Changes to a minibinder against nucleoid-associated protein MSI_00330

The target was the nucleoid-associated protein MSI_00330 from Spirochaetales.

Target sequence: MNPFDILKNAGQIKQQGEKLQQELAQITAEGSSGGRMVTITLNGKFEMKGIKLDPICVDNRDVGMLEDLIVAAHKNAMDNIQEQIKERTSSLLGGLDLGALGL

Starting binder sequence: SPEEEELFNKVIFQIPIILLLLAYKAVKKAKDKKNLRRLERFLKDLEEKIGKIDFSDEAREELKEIIEEVREAMDETEEELNA

The two are predicted to dock like this:
């Protein structure tokens, strides 16, 4: 069966969307806070793939500071992964009339 | 890095396939010639952007086949609207 026989397969668009999600899952970016005290890695699906804590930031007397550092590192990782995706896709998507597609 | 570039090339390849499939669906639903000409302009613009990206020969052939299917659908739909 031709995998691009789109007239006969109502799920073709869904299948391609799942493949795109699979490819996005392989792209990663890091974000950090407090210098290098907390580092978080996200993928293109925005899933957290890892967190690294410098032992200097692990202090049971100030859990609030650690929580704030984690939130900040996650925001930085989110900004970075989104910018990577935007930068790499803009040459294809920039200027296209997506409204023509009914989107 | 070359590894990052290869990963993004896979993403870059999937996007035009999805856009072409969506264009095919939109062409089949087009109700008038104005809508069809807007889709034709979209397809032309997308083809130009695809032509500027250094896809592998295999990827280019795959995209070419899908584009031909979309253009065939456009011709059929135009004939139906002219009837």
């Amino acid at each position: 069966m031709n995998p691009f026989d789109i007239l006969k397969n109502a799920g073709q668009i869904k299948q391609q969307g799942e493949k795109l999600q699979q490819e996005l899952a392989q792209i990663t970016a890091e974000g950090s806070s407090g210098g290098r005290m907390v580092t978080i890695t996200l993928n293109g699906k925005f899933e957290m793939k890892g967190i690294k804590l410098d032992p200097i930031c692990v202090d049971n007397r100030d859990v609030g500071m650690l929580e704030d550092l984690i939130v900040a590192a996650h925001k930085n990782a989110m900004d970075n992964i989104q910018e990577q995706i935007k930068e790499r896709t803009s040459s294809l998507l920039g200027g296209l009339d997506l409204g023509a597609l009914g989107l | 890095s070359p590894e990052e570039e290869e990963l993004f090339n896979k993403v870059i390849f999937q996007i035009p396939i999805i856009l072409l499939l969506l264009a095919y669906k939109a062409v089949k639903k087009a109700k008038d010639k104005k809508n069809l000409r807007r889709l034709e302009r979209f397809l032309k613009d997308l083809e130009e952007k695809i032509g500027k990206i250094d896809f592998s020969d295999e990827a280019r052939e795959e995209l070419k086949e899908i584009i031909e299917e979309v253009r065939e659908a456009m011709d059929e739909t135009e004939e139906e609207l002219n009837a």

Nothing was measured in a lab; every structure and outcome was a computed prediction.

Step 1, V11Y+K49V, was predicted to strongly disfavor complex formation, so the starting design remained the template, the best design so far and the base for each new step. Binder Val11, in helix 1, had rested against target Glu23, Leu24 and Ile27. Binder Lys49, in helix 2, had lain against target Leu92 and Leu96 and hydrogen bonded to the Gly94 backbone. The variant could not be placed reliably, leaving both tyrosine's polar bulk and the loss of lysine's reach as possible causes.

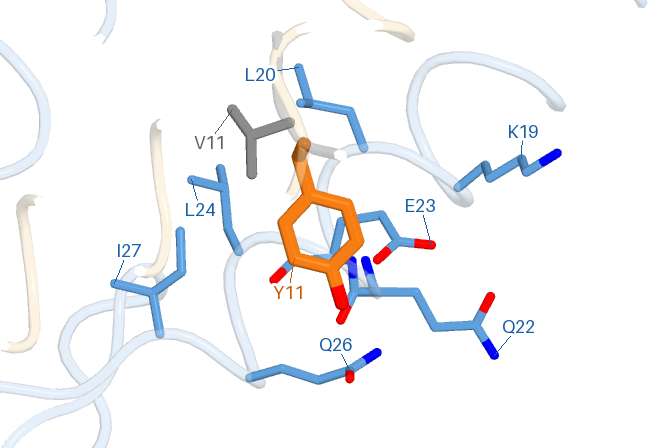
V11Y laid onto the template's pose near target Glu23, Leu24 and Ile27, with the old side chain gray, the new one orange and target residues blue. In every panel, a dashed line is a polar contact in that particular model; some don't hold up in repeat predictions, and the text doesn't count them.

With I12A+L21V+E62Q in place in step 2, the binder fell far below the template in predicted binding and had no dependable pose. Binder Ile12 had touched target Thr89, and binder Leu21 had covered target Ile6, Gln12, Ile13 and Gln16, while binder Glu62 in helix 3 had no steady partner. Shortening two hydrophobic side chains in helix 1 plausibly removed needed packing, though no change was tested alone.

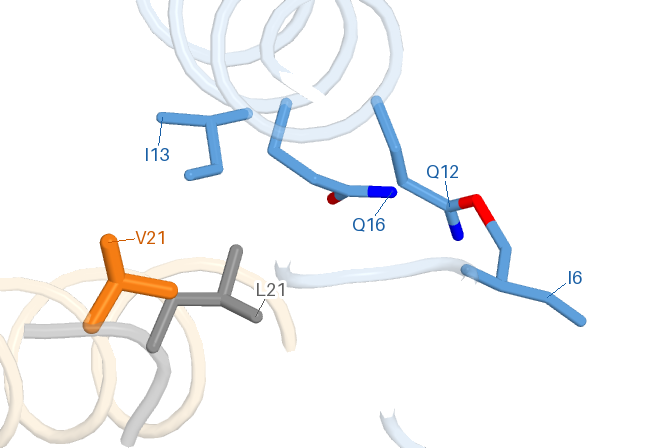
L21V beside target Ile6, Gln12, Ile13 and Gln16.

In step 3, V11F was modelled as an affinity-neutral change and was not kept. The ring retained valine's contacts with target Leu24 and Ile27 and added Leu20, Ile85 and Thr89. Target Glu23 lost touch with binder positions 10 and 11 but met binder Gln14. The site evidently had room for an aromatic ring, yet filling it brought no computed gain. Size alone therefore seemed a poor explanation for step 1.

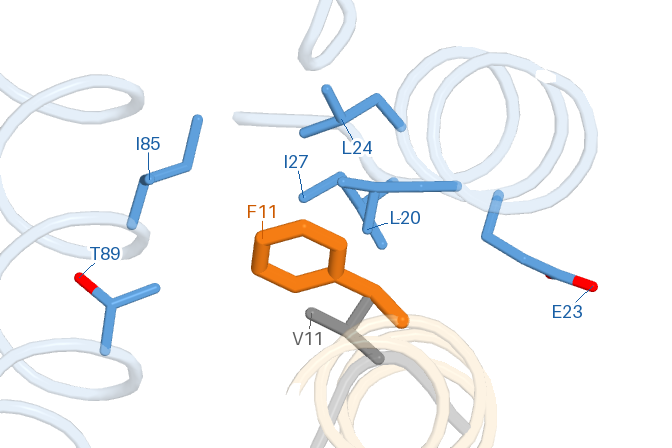
V11F among target Leu20, Leu24, Ile27, Ile85 and Thr89.

The E4M+F8M variant of step 4 was expected to engage the target much as before, and the template stood. Binder Glu4 had only grazed target Arg88, whereas Met4 settled against target Ile27 and Thr28. Binder Met8 kept the phenylalanine's target partners, Ile27, Gln84, Ile85 and Arg88, suggesting that another large hydrophobic residue could serve there. Elsewhere, binder Asn9 gained a hydrogen bond to target Arg88, and binder Gln14 left target Leu20.

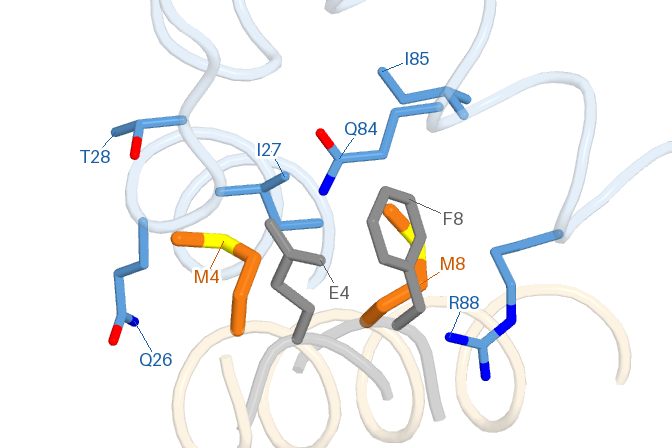
E4M+F8M near target Ile27, Thr28, Gln84, Ile85 and Arg88.

Step 5 tried K49V alone, which was predicted to bind less tightly than the template. Valine still met target Leu92 but lost the lysine's contact with target Leu96 and its hydrogen bond to the Gly94 backbone. Lysine probably suited this loop because it offered a long nonpolar stem with a donor at its tip. The loss was smaller than in step 1, implying that V11Y had added to that drop.

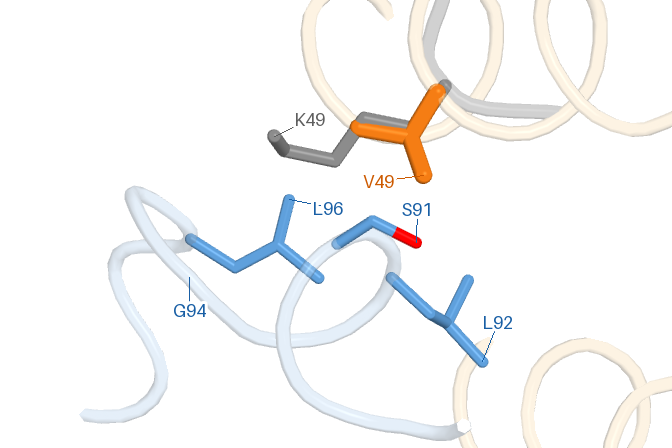
K49V beside target Leu92, Gly94 and Leu96.

For computed binding, D45N+I66L in step 6 was inconsequential and was left behind. Binder position 45 only brushed target Leu96 as either aspartate or asparagine. In binder helix 3, position 66 traded target Phe4 for Pro3, and in helix 1 Ile15 picked up target Leu20. Both changes roughly preserved side-chain size, which may explain the tolerance.

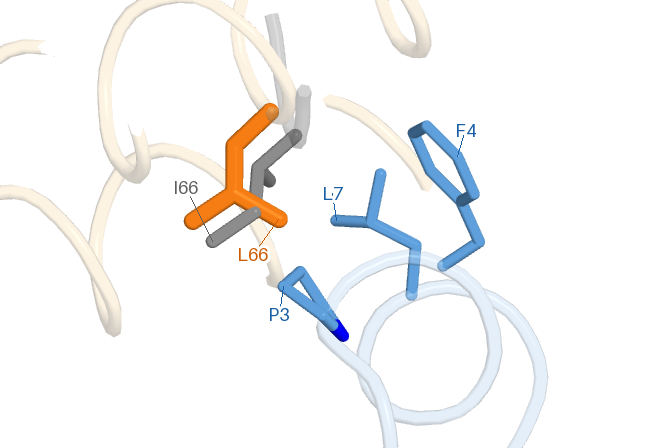
I66L near target Pro3, Phe4 and Leu7.

Step 7, I12L+A26K, was predicted to favor complex formation and became the template. Binder Leu12 kept target Thr89 and also reached Leu92, while binder Lys26 lay against target Leu101 as alanine had. Binder Ile15, Leu19 and Glu62 gained target Leu20, Leu101 and Pro3, respectively, while binder Arg38 lost target Gly99 and binder Lys49 lost target Leu96. Leucine branches farther from the backbone than isoleucine and may have fitted this target helix better, but the credit could not be divided.

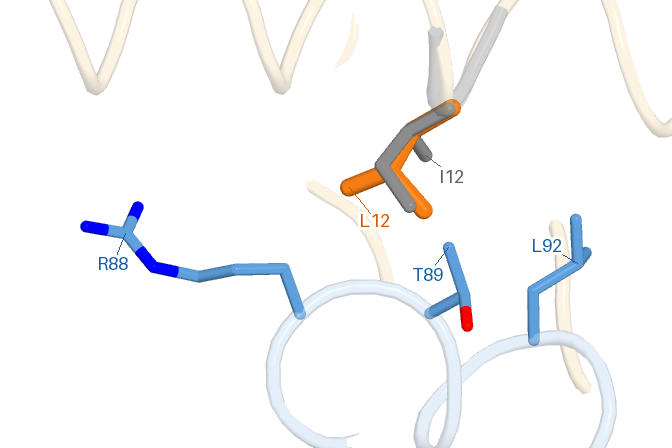
I12L beside target Arg88, Thr89 and Leu92.

Carrying F8K+P16M+F42L in step 8, the binder was computed to underperform the template badly, and no trustworthy complex emerged. Binder Phe8 had sat among target Ile27, Gln84, Ile85 and Arg88, binder Pro16 on target Leu92, and binder Phe42 against target Leu96, Asp97 and Leu101. Lysine would have put a positive charge in a largely nonpolar site beside an arginine. That was a plausible cause, although the lost ring at 42 and the longer residue at 16 could also have mattered.

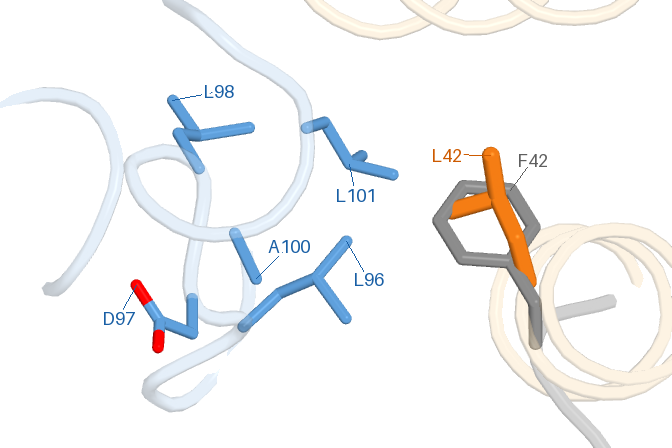
F42L near target Leu96, Asp97 and Leu101.

In step 9, L21F+K26V+L39D sharply reduced predicted affinity and left the binder's placement uncertain. Binder Leu21 had contacted target Ile6, Leu7, Ile13 and Gln16, while binder Lys26 and Leu39 had met target Leu101 and Ala100, respectively. An aspartate facing that nonpolar patch would be costly to strip of water. Crowding by the ring at 21 and valine's weaker helix preference at 26 were other candidates.

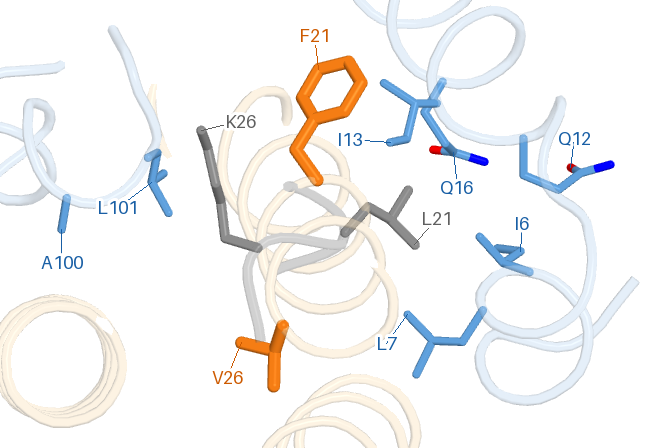
L21F+K26V laid onto the template's pose near target Ile6, Ile13, Gln16 and Leu101.

With E4M+I66Q in step 10, modelled engagement faded severely, and no reliable pose remained. Binder Glu4 had only skimmed target Thr28, Gln84 and Arg88, whereas binder Ile66 had leaned on target Pro3 and Leu7. Since E4M had been tolerated in step 4, albeit in different company, suspicion fell mainly on the polar glutamine at 66.

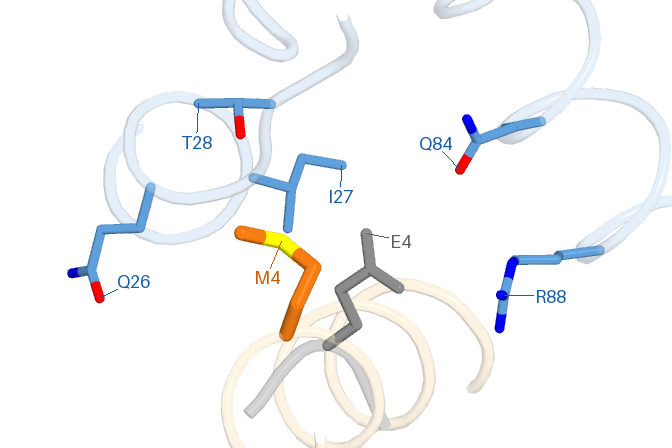
E4M near target Ile27, Thr28, Gln84 and Arg88.

The L7A+V11L+K26R variant of step 11 was predicted to bind more tightly than the template and replaced it. Binder Ala7 kept target Gln26 and Ile27, binder Leu11 kept target Leu20 and Leu24 while leaving Glu23, and binder Arg26 stayed on target Leu101. Binder Glu4 gained hydrogen bonds to target Thr28, including its backbone, and binder Ile15 lost target Leu20. A smaller residue at 7 may have let the start of helix 1 settle closer while leucine filled the roomy site at 11, but no change was isolated.

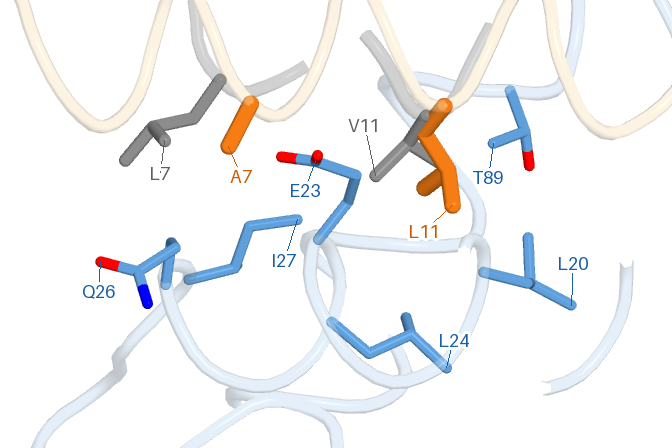
L7A+V11L beside target Leu20, Glu23, Leu24, Gln26 and Ile27.

For predicted binding, L46K in step 12 was very harmful. Binder Leu46 in helix 2 had rested on target Leu96, and the variant could not be positioned with confidence. As a lone change, it pointed directly at this position: a charged tip probably disrupted the leucine pairing, the binder's own packing, or both.

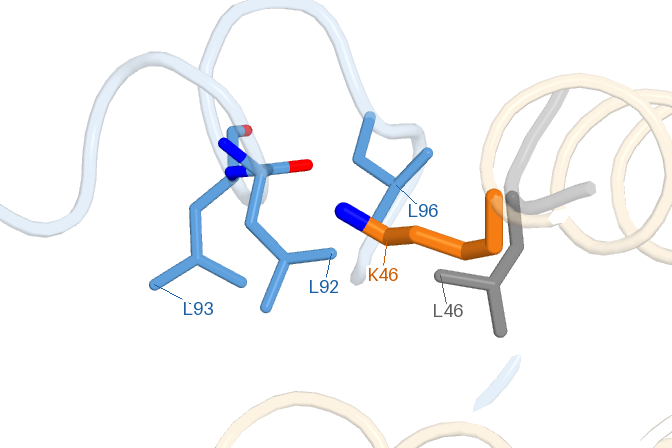
L46K laid onto the template's pose near target Leu92, Leu93 and Leu96.

Step 13, F42Y+I66K, was expected to disfavor complex formation heavily and gave no credible arrangement of the two chains. Binder Phe42 had nestled against target Leu96, Asp97 and Leu101, and binder Ile66 against target Leu7. Each change brought a polar group into mostly hydrophobic surroundings, a hydroxyl in one case and a charge in the other, so either could have been responsible.

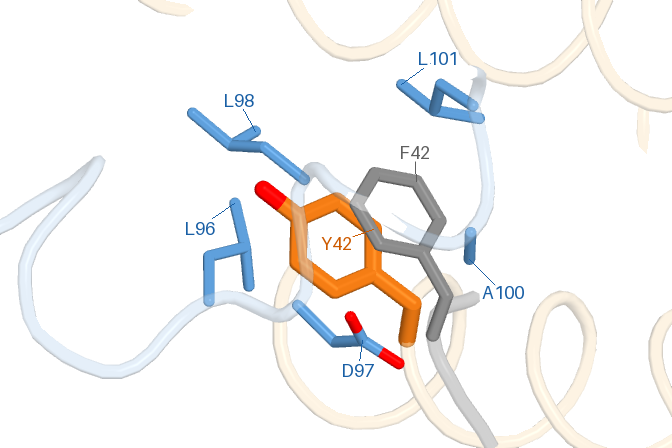
F42Y laid onto the template's pose near target Leu96, Asp97 and Leu101.

With Q14R in place in step 14, the binder outperformed the template in the prediction, and the change was carried forward. Binder Gln14 had lain against target Lys19 and Leu20. Arginine kept both and extended to target Gln16 and Glu23, making a hydrogen bond with the first and a salt bridge with the second. These interactions apparently outweighed the nearby positive charge of target Lys19.

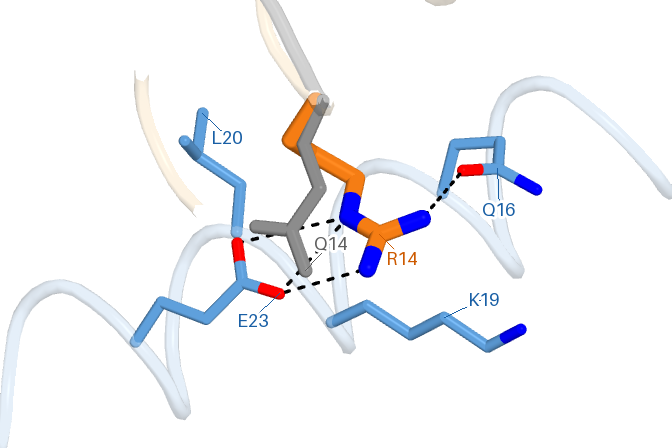
Q14R among target Gln16, Lys19, Leu20 and Glu23.

In step 15, R14L+I17W was computed to be affinity-reducing. Binder Leu14 still touched target Lys19 and Leu20 but could form neither of arginine's polar bonds, and binder Trp17 reached only target Gln16, as isoleucine had. Target Glu23 found binder Ala7 and a salt bridge with binder Lys10, while binder Leu12 and Leu21 lost target Leu92 and Gln12, respectively. The substitute bridge seemingly did not make up for the arginine, though tryptophan may have shared the blame.

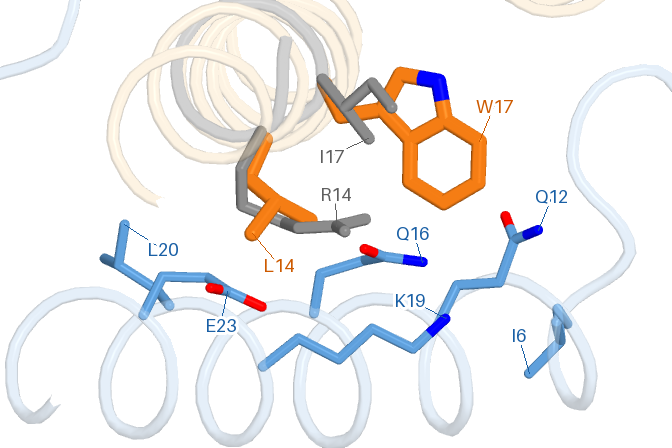
R14L+I17W near target Gln12, Gln16, Lys19, Leu20 and Glu23.

Predicted engagement dropped steeply for R26K+I66Q in step 16. Binder position 26 slipped from target Leu101 to a glancing contact with Gly102. Binder Ile66 had no steady partner in this template, and Gln66 only grazed target Gln16 and Lys19. Binder Leu11, Arg14 and Ile15 lost packing against target Ile27, Glu23 and Leu92, respectively, while binder Leu20 and Ala23 met target Leu101. Lysine at 26 had served in an earlier template, so glutamine was again the likelier cause, perhaps by disturbing the binder's own helix packing.

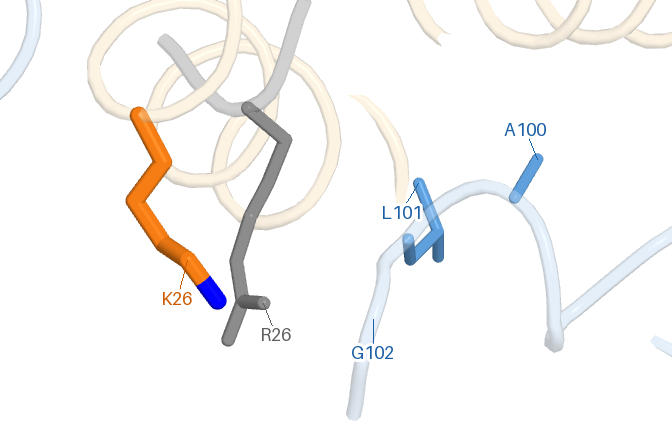
R26K beside target Ala100, Leu101 and Gly102.

The F8E+R14N variant of step 17 was modelled as binding far less tightly than the template. Binder Glu8 retained only target Arg88, giving up Ile27, Gln84 and Ile85. Binder Asn14 hydrogen bonded to target Glu23 but lacked arginine's salt bridge and other partners. The bridge from binder Glu5 to target Arg88 also disappeared. As in step 8, a charge at position 8 accompanied a large loss, though neither step tested it alone.

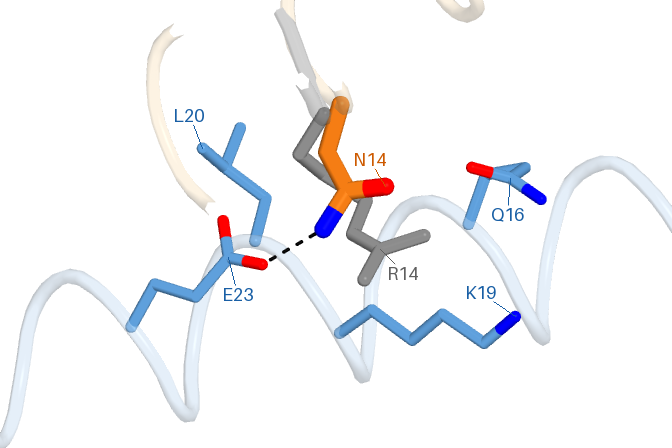
R14N among target Gln16, Lys19, Leu20 and Glu23.

For computed binding, D45Q in step 18 was highly damaging. Where aspartate had merely brushed target Leu96, binder Gln45 packed against it and hydrogen bonded to the target Asp97 backbone. Binder Pro16 gained target Leu93 and Leu96, but binder Leu11 lost target Ile27, and binder Arg14 lost packing against target Gln16 and Glu23. Asparagine had been tolerated in step 6, so added length seemed more to blame than lost charge. The local contacts did not explain so large a drop.

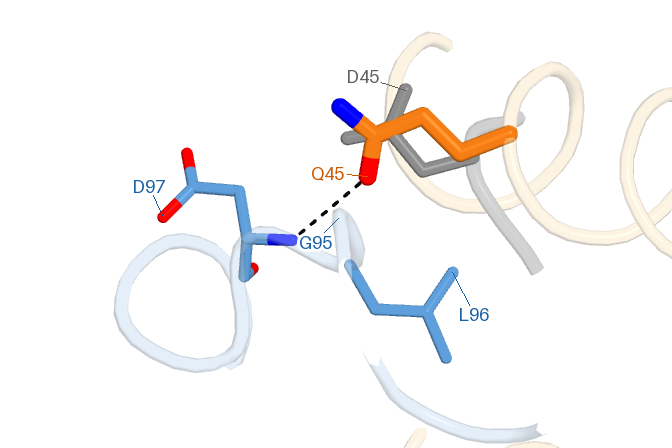
D45Q beside target Gly95, Leu96 and Asp97.

Step 19, P16A, was predicted to leave complex formation essentially unaffected and was not adopted. Alanine made only faint contact with target Leu92, on which proline had rested. Binder Leu22 replaced Leu19 against target Leu101, and binder Phe42 and Glu62 gained target Ala100 and Pro3, respectively. Removing a proline often steadies a helix, but no net benefit appeared here.

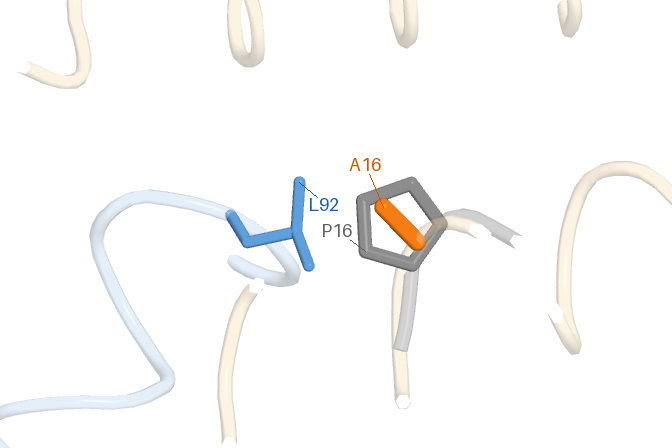
P16A beside target Leu92.

The best design overall came from step 14. It carried L7A+V11L+I12L+Q14R+A26R, had a confidently modelled interface, and was predicted to bind far better than the starting design.

Final binder sequence: SPEEEEAFNKLLFRIPIILLLLAYKRVKKAKDKKNLRRLERFLKDLEEKIGKIDFSDEAREELKEIIEEVREAMDETEEELNA

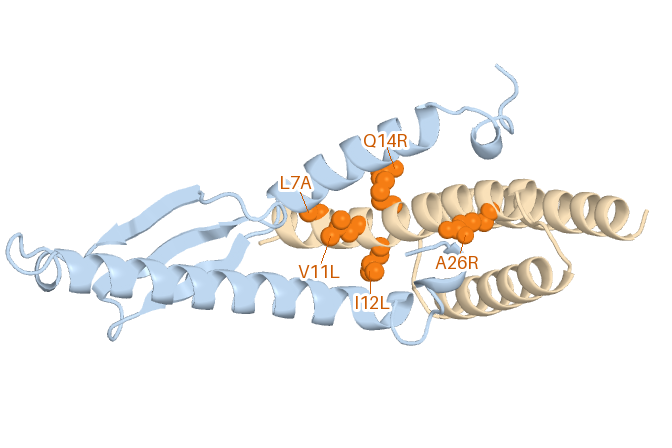
The whole final complex, with the target pale blue, the binder pale orange and the side chains that differ from the start as orange spheres.

The predictions favored a hydrophobic face on binder helix 1, spanning target Leu20, Leu24 and Ile27 on one side and Ile85, Thr89 and Leu92 on the other. Binder position 8 accepted phenylalanine or methionine. Leucines at 11 and 12, alanine at 7 and a long basic residue at 26 all arrived in favorable combinations, with their individual shares unresolved. The one isolated gain was arginine at binder position 14, reaching target Gln16 and Glu23. On binder helix 2, the predictions favored keeping Leu39, Phe42 and Leu46 against the target stretch from Leu96 to Leu101, with binder Lys49 reaching the target Gly94 backbone.

The clearest changes to avoid in the binder were lysine at 46, glutamine at 45 and, less severely, valine at 49. Combined changes also argued against charge at 8 or 39, tyrosine at 11 or 42, and shortened side chains at 12, 14 or 21. Binder position 66 appeared to need a hydrophobic residue such as isoleucine or leucine, even when it had no steady contact with the target.